Biochemist: How does a small helical protein grip a surface where aromatic rings and methionines lie among charged side chains? The target is a TfoX/Sxy family protein from Pseudomonadota, and the binder has 87 residues.

Target sequence: MSVSREFLDWVLELLAPLGAVAARRMFGGYGLFLDGLMFAIVVDDVVWFKTDSQNRERFVSIGEPPFTYQRNGKPAQLNFYRAPDEAFDAPHTLKPWARSAFEAALRASRAKSAPRPRKAVD

Starting binder: SKESAFDIIEKNFSGDAQVQFIVYMHAAQRRLAKLGSPKAAEFLRELARKVVARGREIAGDRDLTAEELEEIAEEAERLLKEFEAAN

Predicted structure:
């Protein structure tokens, strides 16, 4: 708990320029929120940033992997990609990565709130 | 084959809640694997069902708040600790 909190406090300090980022505990880690939107998760002292089709290539192009888990013995993944180690050099290097994740969370929030009867239009 | 805990979560939650409970079930699965118990897979499914039931009890059909998600995760952690202690 205290060791995990220490890493988390460091990450939150680096993220301060993004805004009033809040961490909420979950089993095995934390969710990072801005304006009530979860844009990152922290698991095993690794930060994973939310992605969608707009920002995923930024991570893929530099070889960062998605969060992967085992589902019935087969790999599955979340749309969250590992934050690059070099992003944590300073708040200004971290901010573009974190902002892109928040923008993905914002897009997901807007899509969820859209007045549409179903997603299977086509 | 049998519906997994991850299937149960994905079927019953969306958005942030789904992500948080997938991460939780992943962490629980890893922790249970260390026990070597033959009951681990069924317990994980039961845990997922309890999480879903609790979410419906708290919020019905509306989205859960971040605080409510934390509460549910804390309850699930207590059950996981009880299972670990018994196995």
């Amino acid at each position: 708990m205290s060791v995990s909190r220490e890493f988390l406090d460091w990450v939150l300090e680096l993220l301060a320029p993004l805004g009033a980022v809040a961490a909420r505990r979950m089993f095995g880690g934390y969710g990072l929120f801005l304006d009530g939107l979860m844009f990152a998760i922290v698991v095993d002292d690794v930060v994973w940033f939310k992605t969608d089709s707009q920002n995923r290539e930024r991570f893929v192009s530099i070889g960062e992997p998605p969060f992967t888990y085992q589902r019935n013995g087969k790999p599955a993944q979340l749309n969250f990609y590992r934050a690059p180690d070099e992003a944590f050099d300073a708040p200004h290097t971290l901010k573009p990565w974190a902002r892109s994740a928040f923008e993905a969370a914002l897009r997901a929030s807007r899509a969820k709130s859209a007045p549409r009867p179903r997603k299977a239009v086509d | 084959s049998k519906e997994s805990a991850f299937d149960i979560i994905e079927k019953n939650f969306s958005g942030d809640a789904q992500v948080q409970f997938i991460v939780y079930m992943h962490a629980a699965q890893r922790r249970l694997a260390k026990l070597g118990s033959p009951k681990a897979a069924e317990f994980l499914r039961e845990l997922a069902r309890k999480v879903v039931a609790r979410g419906r009890e708290i919020a019905g059909d509306r989205d859960l708040t971040a605080e409510e998600l934390e509460e549910i995760a804390e309850e699930a952690e207590r059950l996981l600790k009880e299972f670990e202690a018994a196995n």

Structural biologist: It has to cover the oily groups without stranding charges away from water. All the structures and outcomes here are computed, not measured.

Biochemist: The first step makes two binder substitutions, F6Y/E74Q. What happens?

Structural biologist: Phe6 in helix 1 rests against the target's Tyr69 and Arg71, and Glu74 in helix 4 pairs with its Arg25. Predicted binding is essentially unchanged, so the starting design remains the current lead. Tyr6 keeps both partners and adds target Gln70, while Gln74 loses the salt bridge. The effects may be small, or may cancel.

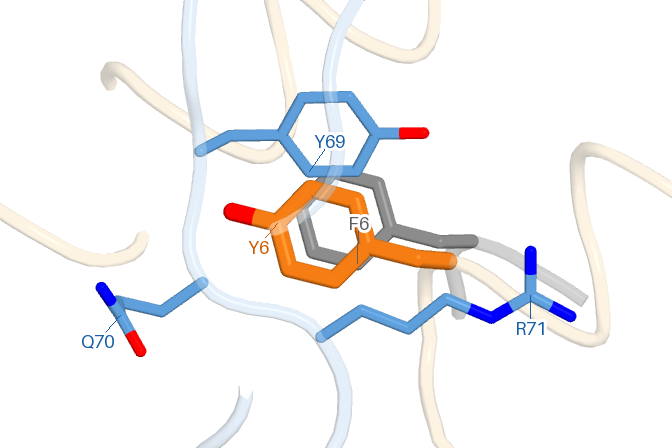
F6Y beside target Tyr69, Gln70 and Arg71, with the old side chain gray, the new one orange and target residues blue. Here and below, any dashes link polar atoms that lie close in one sampled model; only those that persist from model to model count as bonds in the text.

Biochemist: What about D16P/Q29I, in helix 2?

Structural biologist: Asp16 lies against target Met38 and hydrogen-bonds to its backbone, while Gln29 grazes target Gln70. The pair is expected to reduce affinity. Pro16 still touches Met38 without the hydrogen bond, and Ile29 has no lasting partner. Proline's rigid backbone or the loss of glutamine's amide could be responsible.

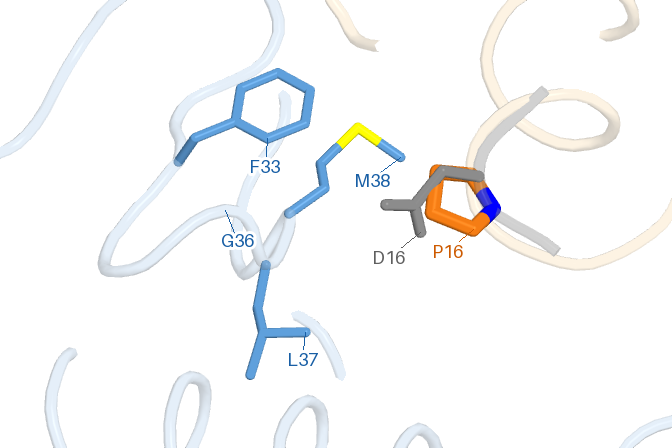
D16P near target Phe33, Gly36, Leu37 and Met38.

Biochemist: And V23M/Y24W, in the middle of that helix?

Structural biologist: Val23 sits against the target's Met26 and Phe67, and Tyr24 against its Phe27. This variant is expected to be a weaker binder. Met23 trades Phe67 for target Gly29 and Ile41, Trp24 stays on Phe27, and helix 4 loses contacts. The added bulk may disturb how the helices sit.

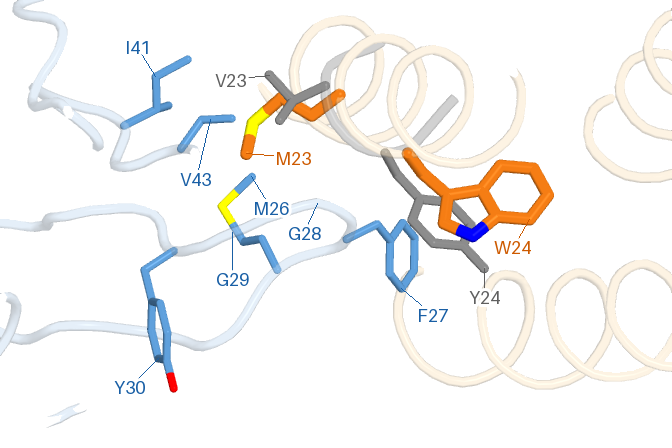
V23M/Y24W with target Met26, Phe27, Gly29 and Ile41.

Biochemist: How does V19G/A27I fare?

Structural biologist: In helix 2, Val19 covers the target's Met38 and Phe80, and Ala27 meets its Phe27. The step is predicted to impair binding. Ile27 extends to target Gly28 and Val43, but Gly19 only brushes target Leu78. Glycine removes packing and tends to destabilize helices, which probably outweighs any gain at 27.

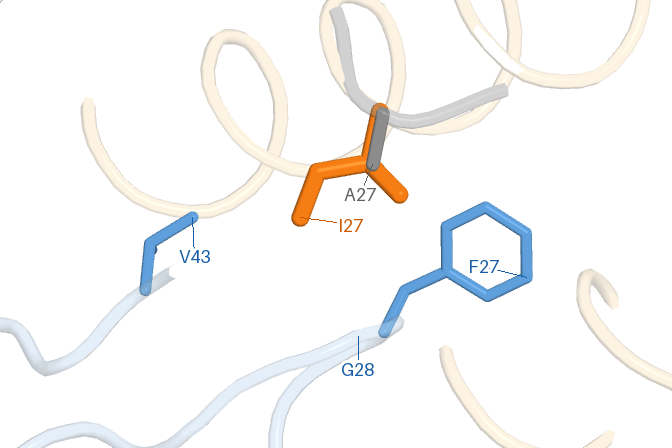
A27I beside target Phe27, Gly28 and Val43.

Biochemist: E10Q/D63Y removes two negative charges. With what result?

Structural biologist: Glu10 in helix 1 hydrogen-bonds to target Tyr69 and pairs with target Arg71; Asp63, in a loop, pairs with target Lys112. Expected affinity stays about the same. Gln10 hydrogen-bonds to Arg71, and Tyr63 skims target Arg116. Neither salt bridge appears essential, perhaps because water competes for such charges.

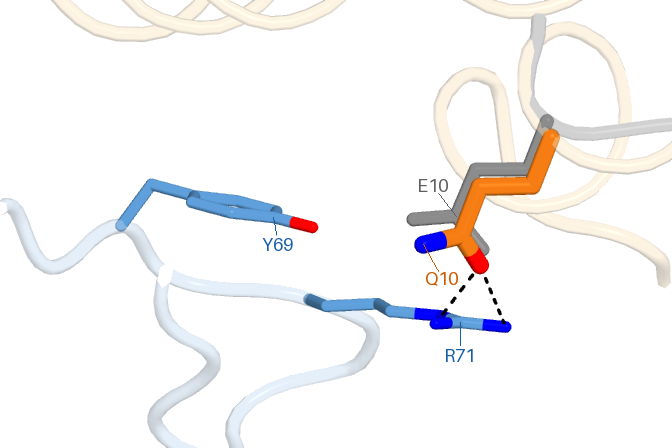
E10Q with target Tyr69 and Arg71.

Biochemist: What does D16N/R31E do?

Structural biologist: Asp16 has its hydrogen bond to target Met38, and Arg31, further along helix 2, leans on target Phe27. Binding is predicted to hold level. Asn16 touches Met38 without that bond, and Glu31 scarcely reaches the target's Met1 and Phe27. Losing the hydrogen bond therefore seems insufficient to explain the D16P/Q29I result.

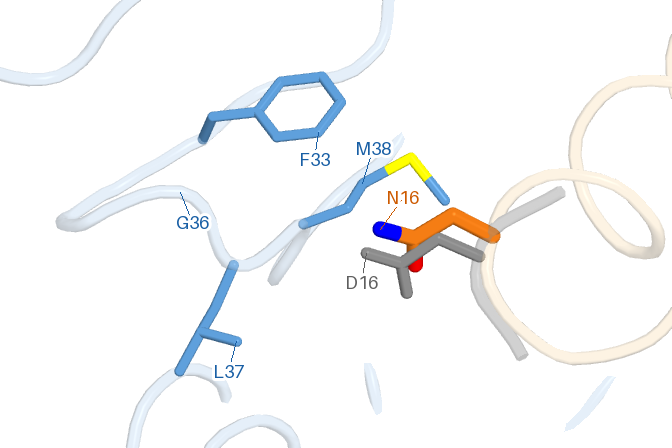
D16N near target Phe33, Gly36, Leu37 and Met38.

Biochemist: And R31P/E77D?

Structural biologist: Arg31 and helix 4's Glu77 both lie against target Phe27. These substitutions are expected to reduce affinity. Pro31 makes no persistent contact, and Asp77 leaves the ring for a salt bridge with target Arg25. Proline may distort helix 2, and Phe27 may be left less well covered.

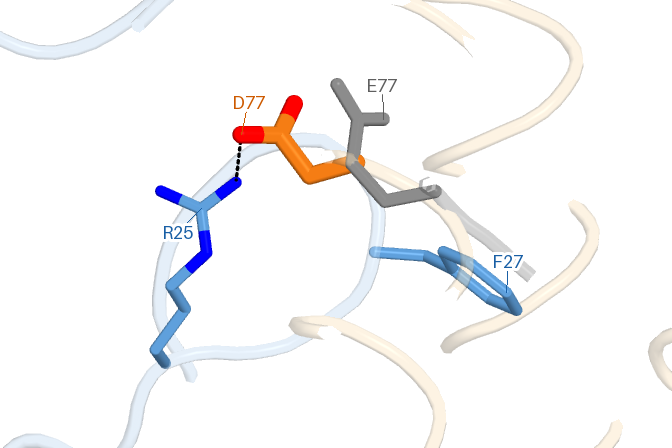
E77D beside target Arg25 and Phe27.

Biochemist: What comes of Y24M/R31V?

Structural biologist: Tyr24 and Arg31 both contact target Phe27. This step is predicted to improve binding, and the variant becomes the current lead. Met24 stays on Phe27, while Val31 has no regular partner. Binder Val23 now reaches target Gly28, and binder Glu77 pairs with target Arg25, though helix 4 gives up other contacts. Flexible methionine may fit the ring better than tyrosine, but neither substitution is seen alone.

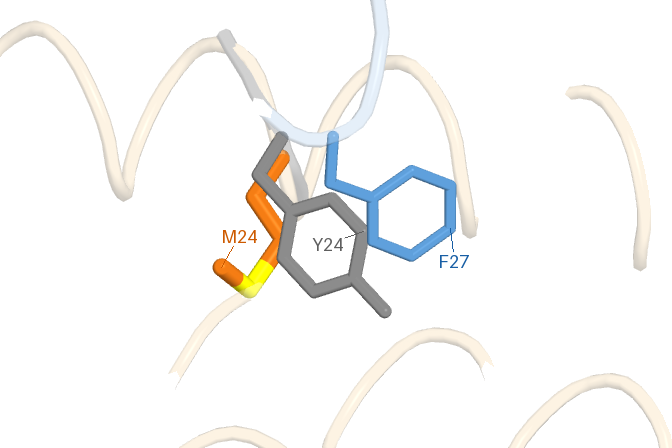
Y24M next to target Phe27.

Biochemist: With those carried forward, what about K11V/A28I?

Structural biologist: Lys11 in helix 1 has no stable contact with the target, and Ala28 in helix 2 touches its Phe27. Little change in affinity is expected. Val11 remains unengaged and Ile28 meets the same ring, so the larger side chain seems to add nothing useful.

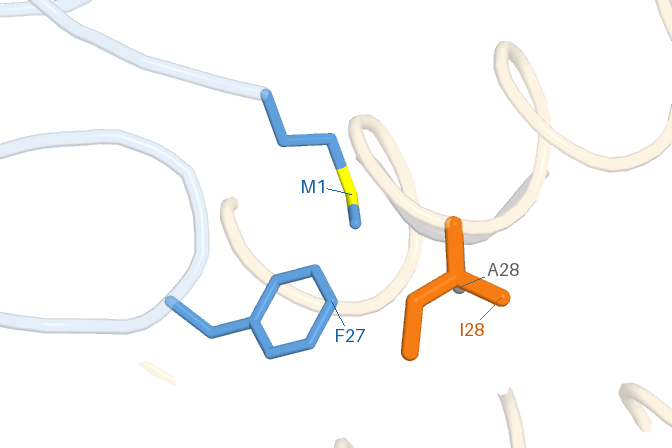
A28I with target Met1 and Phe27.

Biochemist: And swapping acids for amides with D7Q/E70Q?

Structural biologist: Asp7 in helix 1 forms a salt bridge with target Arg71, as does Glu70 in helix 4 with target Arg24. The variant is expected to bind comparably. Gln7 rests on Arg71 and hydrogen-bonds to target Asn72, while Gln70 only grazes the target's Arg24 and Arg25. The new contacts may offset the lost charge pairs.

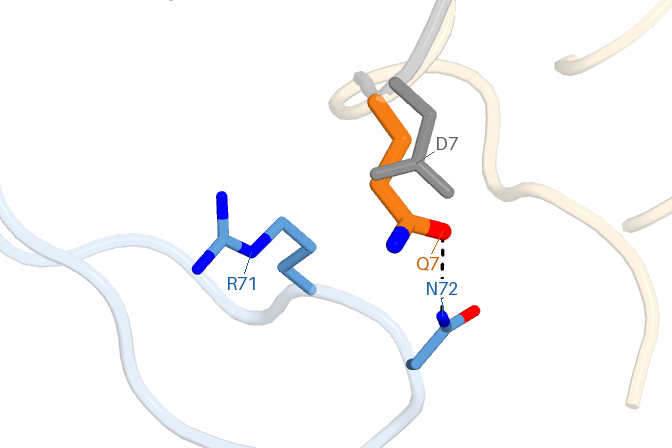
D7Q beside target Arg71 and Asn72.

Biochemist: How about M24R/R30L?

Structural biologist: Met24 lies on target Phe27, and Arg30, also in helix 2, pairs with target Asp44. This is expected to be a far weaker binder. Arg24 of the binder contacts the target's Met26 and Phe27 and hydrogen-bonds to the backbone of its Arg25. Leu30 touches target Met1, without the salt bridge. Placing a charge among hydrophobic groups while removing Asp44's partner could be doubly costly.

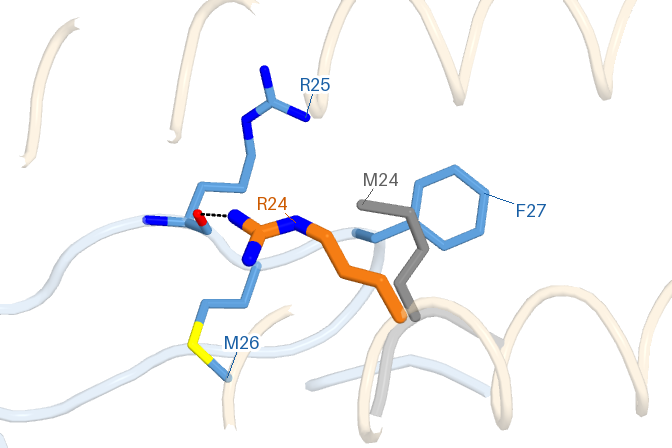
M24R with target Arg25, Met26 and Phe27.

Biochemist: And M24W/R30L?

Structural biologist: The same contacts with target Phe27 and Asp44 are at stake. This is predicted to impair binding too, though less severely. Trp24 rests on Phe27 and Leu30 again on target Met1. Since both steps share R30L, tryptophan appears better tolerated than arginine at 24. The cost of R30L itself remains unresolved.

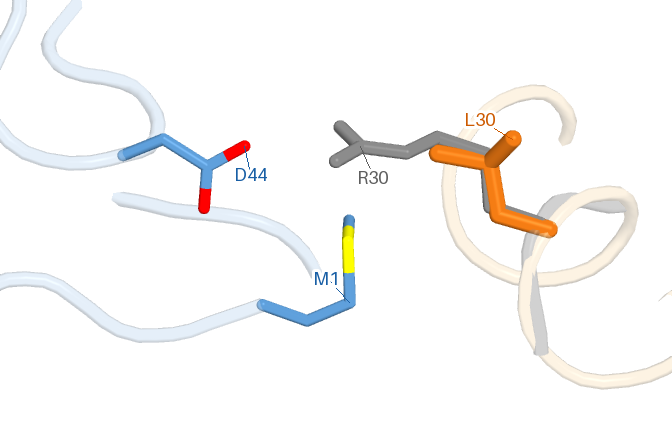
R30L near target Met1 and Asp44.

Biochemist: What follows from E10R/E67D?

Structural biologist: Glu10 pairs with target Arg71, while Glu67 in helix 4 hardly reaches target Arg24. Predicted affinity is much the same. Arg10 puts a positive charge near Arg71, and Asp67 forms a salt bridge with Arg24. Repulsion and attraction may balance, or both may matter little.

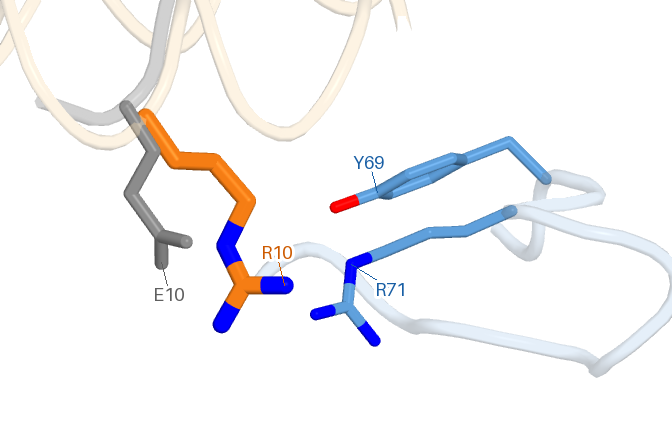
E10R beside target Tyr69 and Arg71.

Biochemist: What about K2A/A27L?

Structural biologist: Lys2, in the opening loop, has no consistent partner, and Ala27 touches the target's Met1 and Phe27. The pair is expected to enhance affinity and joins Y24M/R31V in the current lead. Leu27 keeps those contacts and adds target Gly28 and Val43, while Ala2 stays unengaged. Leucine filling spare room is the likeliest reason, although K2A could contribute. Isoleucine reaches the same patch in V19G/A27I, where glycine may mask a benefit.

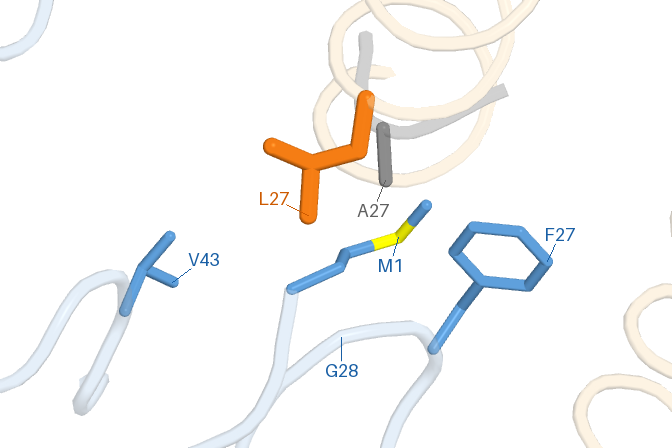
A27L with target Met1, Phe27, Gly28 and Val43.

Biochemist: On that background, how does A66L/E70R do?

Structural biologist: In helix 4, Ala66 sits against the target's Arg24 and Phe33, while Glu70 pairs with that arginine and touches target Arg25. The step is expected to reduce affinity. Leu66 keeps its partners, Arg70 merely brushes Arg25, and binder Ala73 and Ala76 lose target Phe27. Because glutamine seems tolerated at 70, charge repulsion or bulk at 66 is a likelier cause than the missing salt bridge alone.

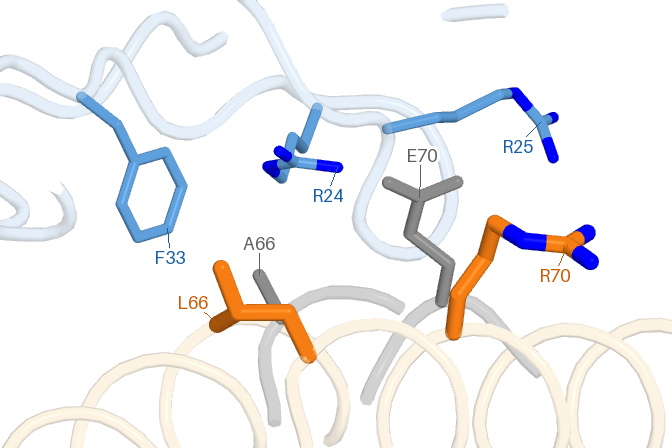
A66L/E70R beside target Arg24, Arg25 and Phe33.

Biochemist: And E10V/V19E?

Structural biologist: Glu10 pairs with the target's Arg71, and Val19 covers its Met38 and Phe80. This is predicted to impair binding severely. Val10 rests on Arg71; Glu19 keeps Phe80 and pairs with target Lys50, but leaves Met38. Position 10 accepts other replacements, so I suspect the cost of partly burying a carboxylate at 19, which a salt bridge need not repay.

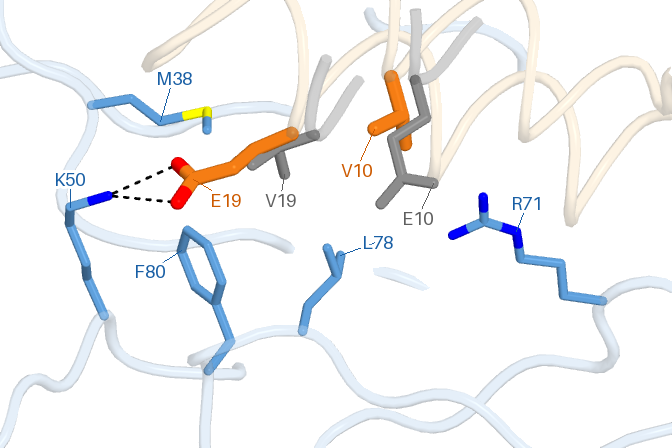
E10V/V19E with target Met38, Lys50, Arg71 and Phe80.

Biochemist: What does H26I/Q29L give?

Structural biologist: In helix 2, His26 nestles against the target's Phe67 and Tyr69, and Gln29 now hydrogen-bonds to the backbone of its Gln70. A much weaker binder is expected. Ile26 touches both rings, but Leu29 cannot make that bond. Binder Ile22, Val23 and Leu27 also lose target Leu78, Phe67 and Val43, respectively. Replacing a flat ring with a branched side chain may unsettle the helix's fit, compounding the lost hydrogen bond.

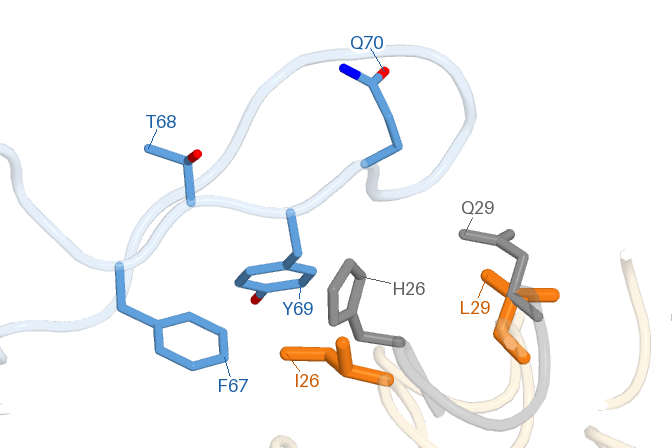
H26I/Q29L near target Phe67, Thr68, Tyr69 and Gln70.

Biochemist: How about G15Y/M24L?

Structural biologist: Gly15, in the loop before helix 2, has no settled contact, and Met24 lies on target Phe27. The pair is expected to reduce affinity sharply. Tyr15 grazes the target's Lys50 and Asn79, and Leu24 stays on Phe27, but binder Ala73 and Ala76 lose that ring and binder Asp16 loses target Met38. The loop may need glycine's flexibility, or leucine may fit poorly; the contacts cannot distinguish these.

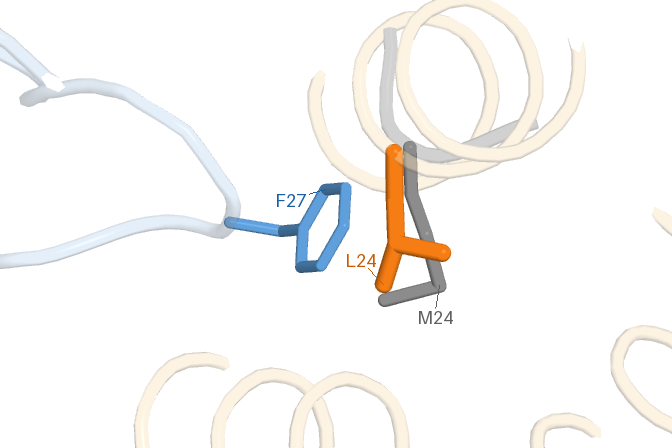
M24L next to target Phe27.

Biochemist: Which design comes out best overall?

Structural biologist: The one carrying K2A/Y24M/A27L/R31V. It is expected to be a far stronger binder than the start, and its interface is predicted with confidence.

Final binder: SAESAFDIIEKNFSGDAQVQFIVMMHLAQRVLAKLGSPKAAEFLRELARKVVARGREIAGDRDLTAEELEEIAEEAERLLKEFEAAN

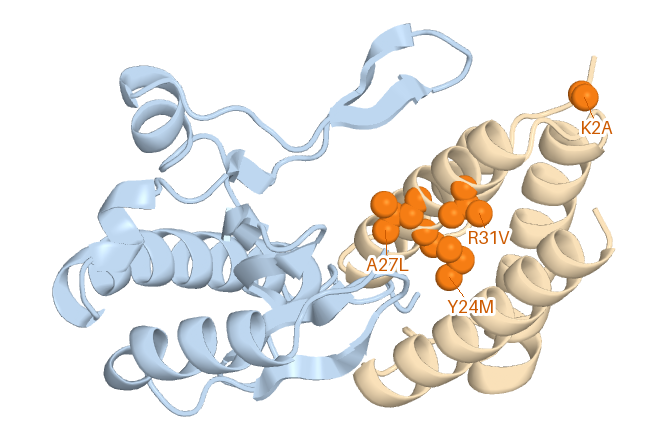
The final complex, with the target pale blue, the binder pale orange and side chains that differ from the start as orange spheres.

Biochemist: So what does this target want from a binder?

Structural biologist: The predictions favor a closely fitted, mostly hydrophobic face on helix 2. That means Val19 on the target's Met38 and Phe80, compact Val23 on its Met26 and Phe67, flexible Met24 on its Phe27, flat His26 against its Phe67 and Tyr69, and Leu27 reaching its Val43. Alongside, binder Gln29 and Arg30 supply polar partners for the target's Gln70 backbone and Asp44, while small alanines in helix 4 help cover its Phe27 and Phe33.

The salt bridges from binder positions 7, 10, 63 and 74 look negotiable. Paired substitutions make individual blame uncertain, but the predictions favor keeping Gly15 and avoiding proline in helix 2, glycine or an acid at 19, arginine at 24, and added bulk with positive charge where helix 4 faces the target's arginines.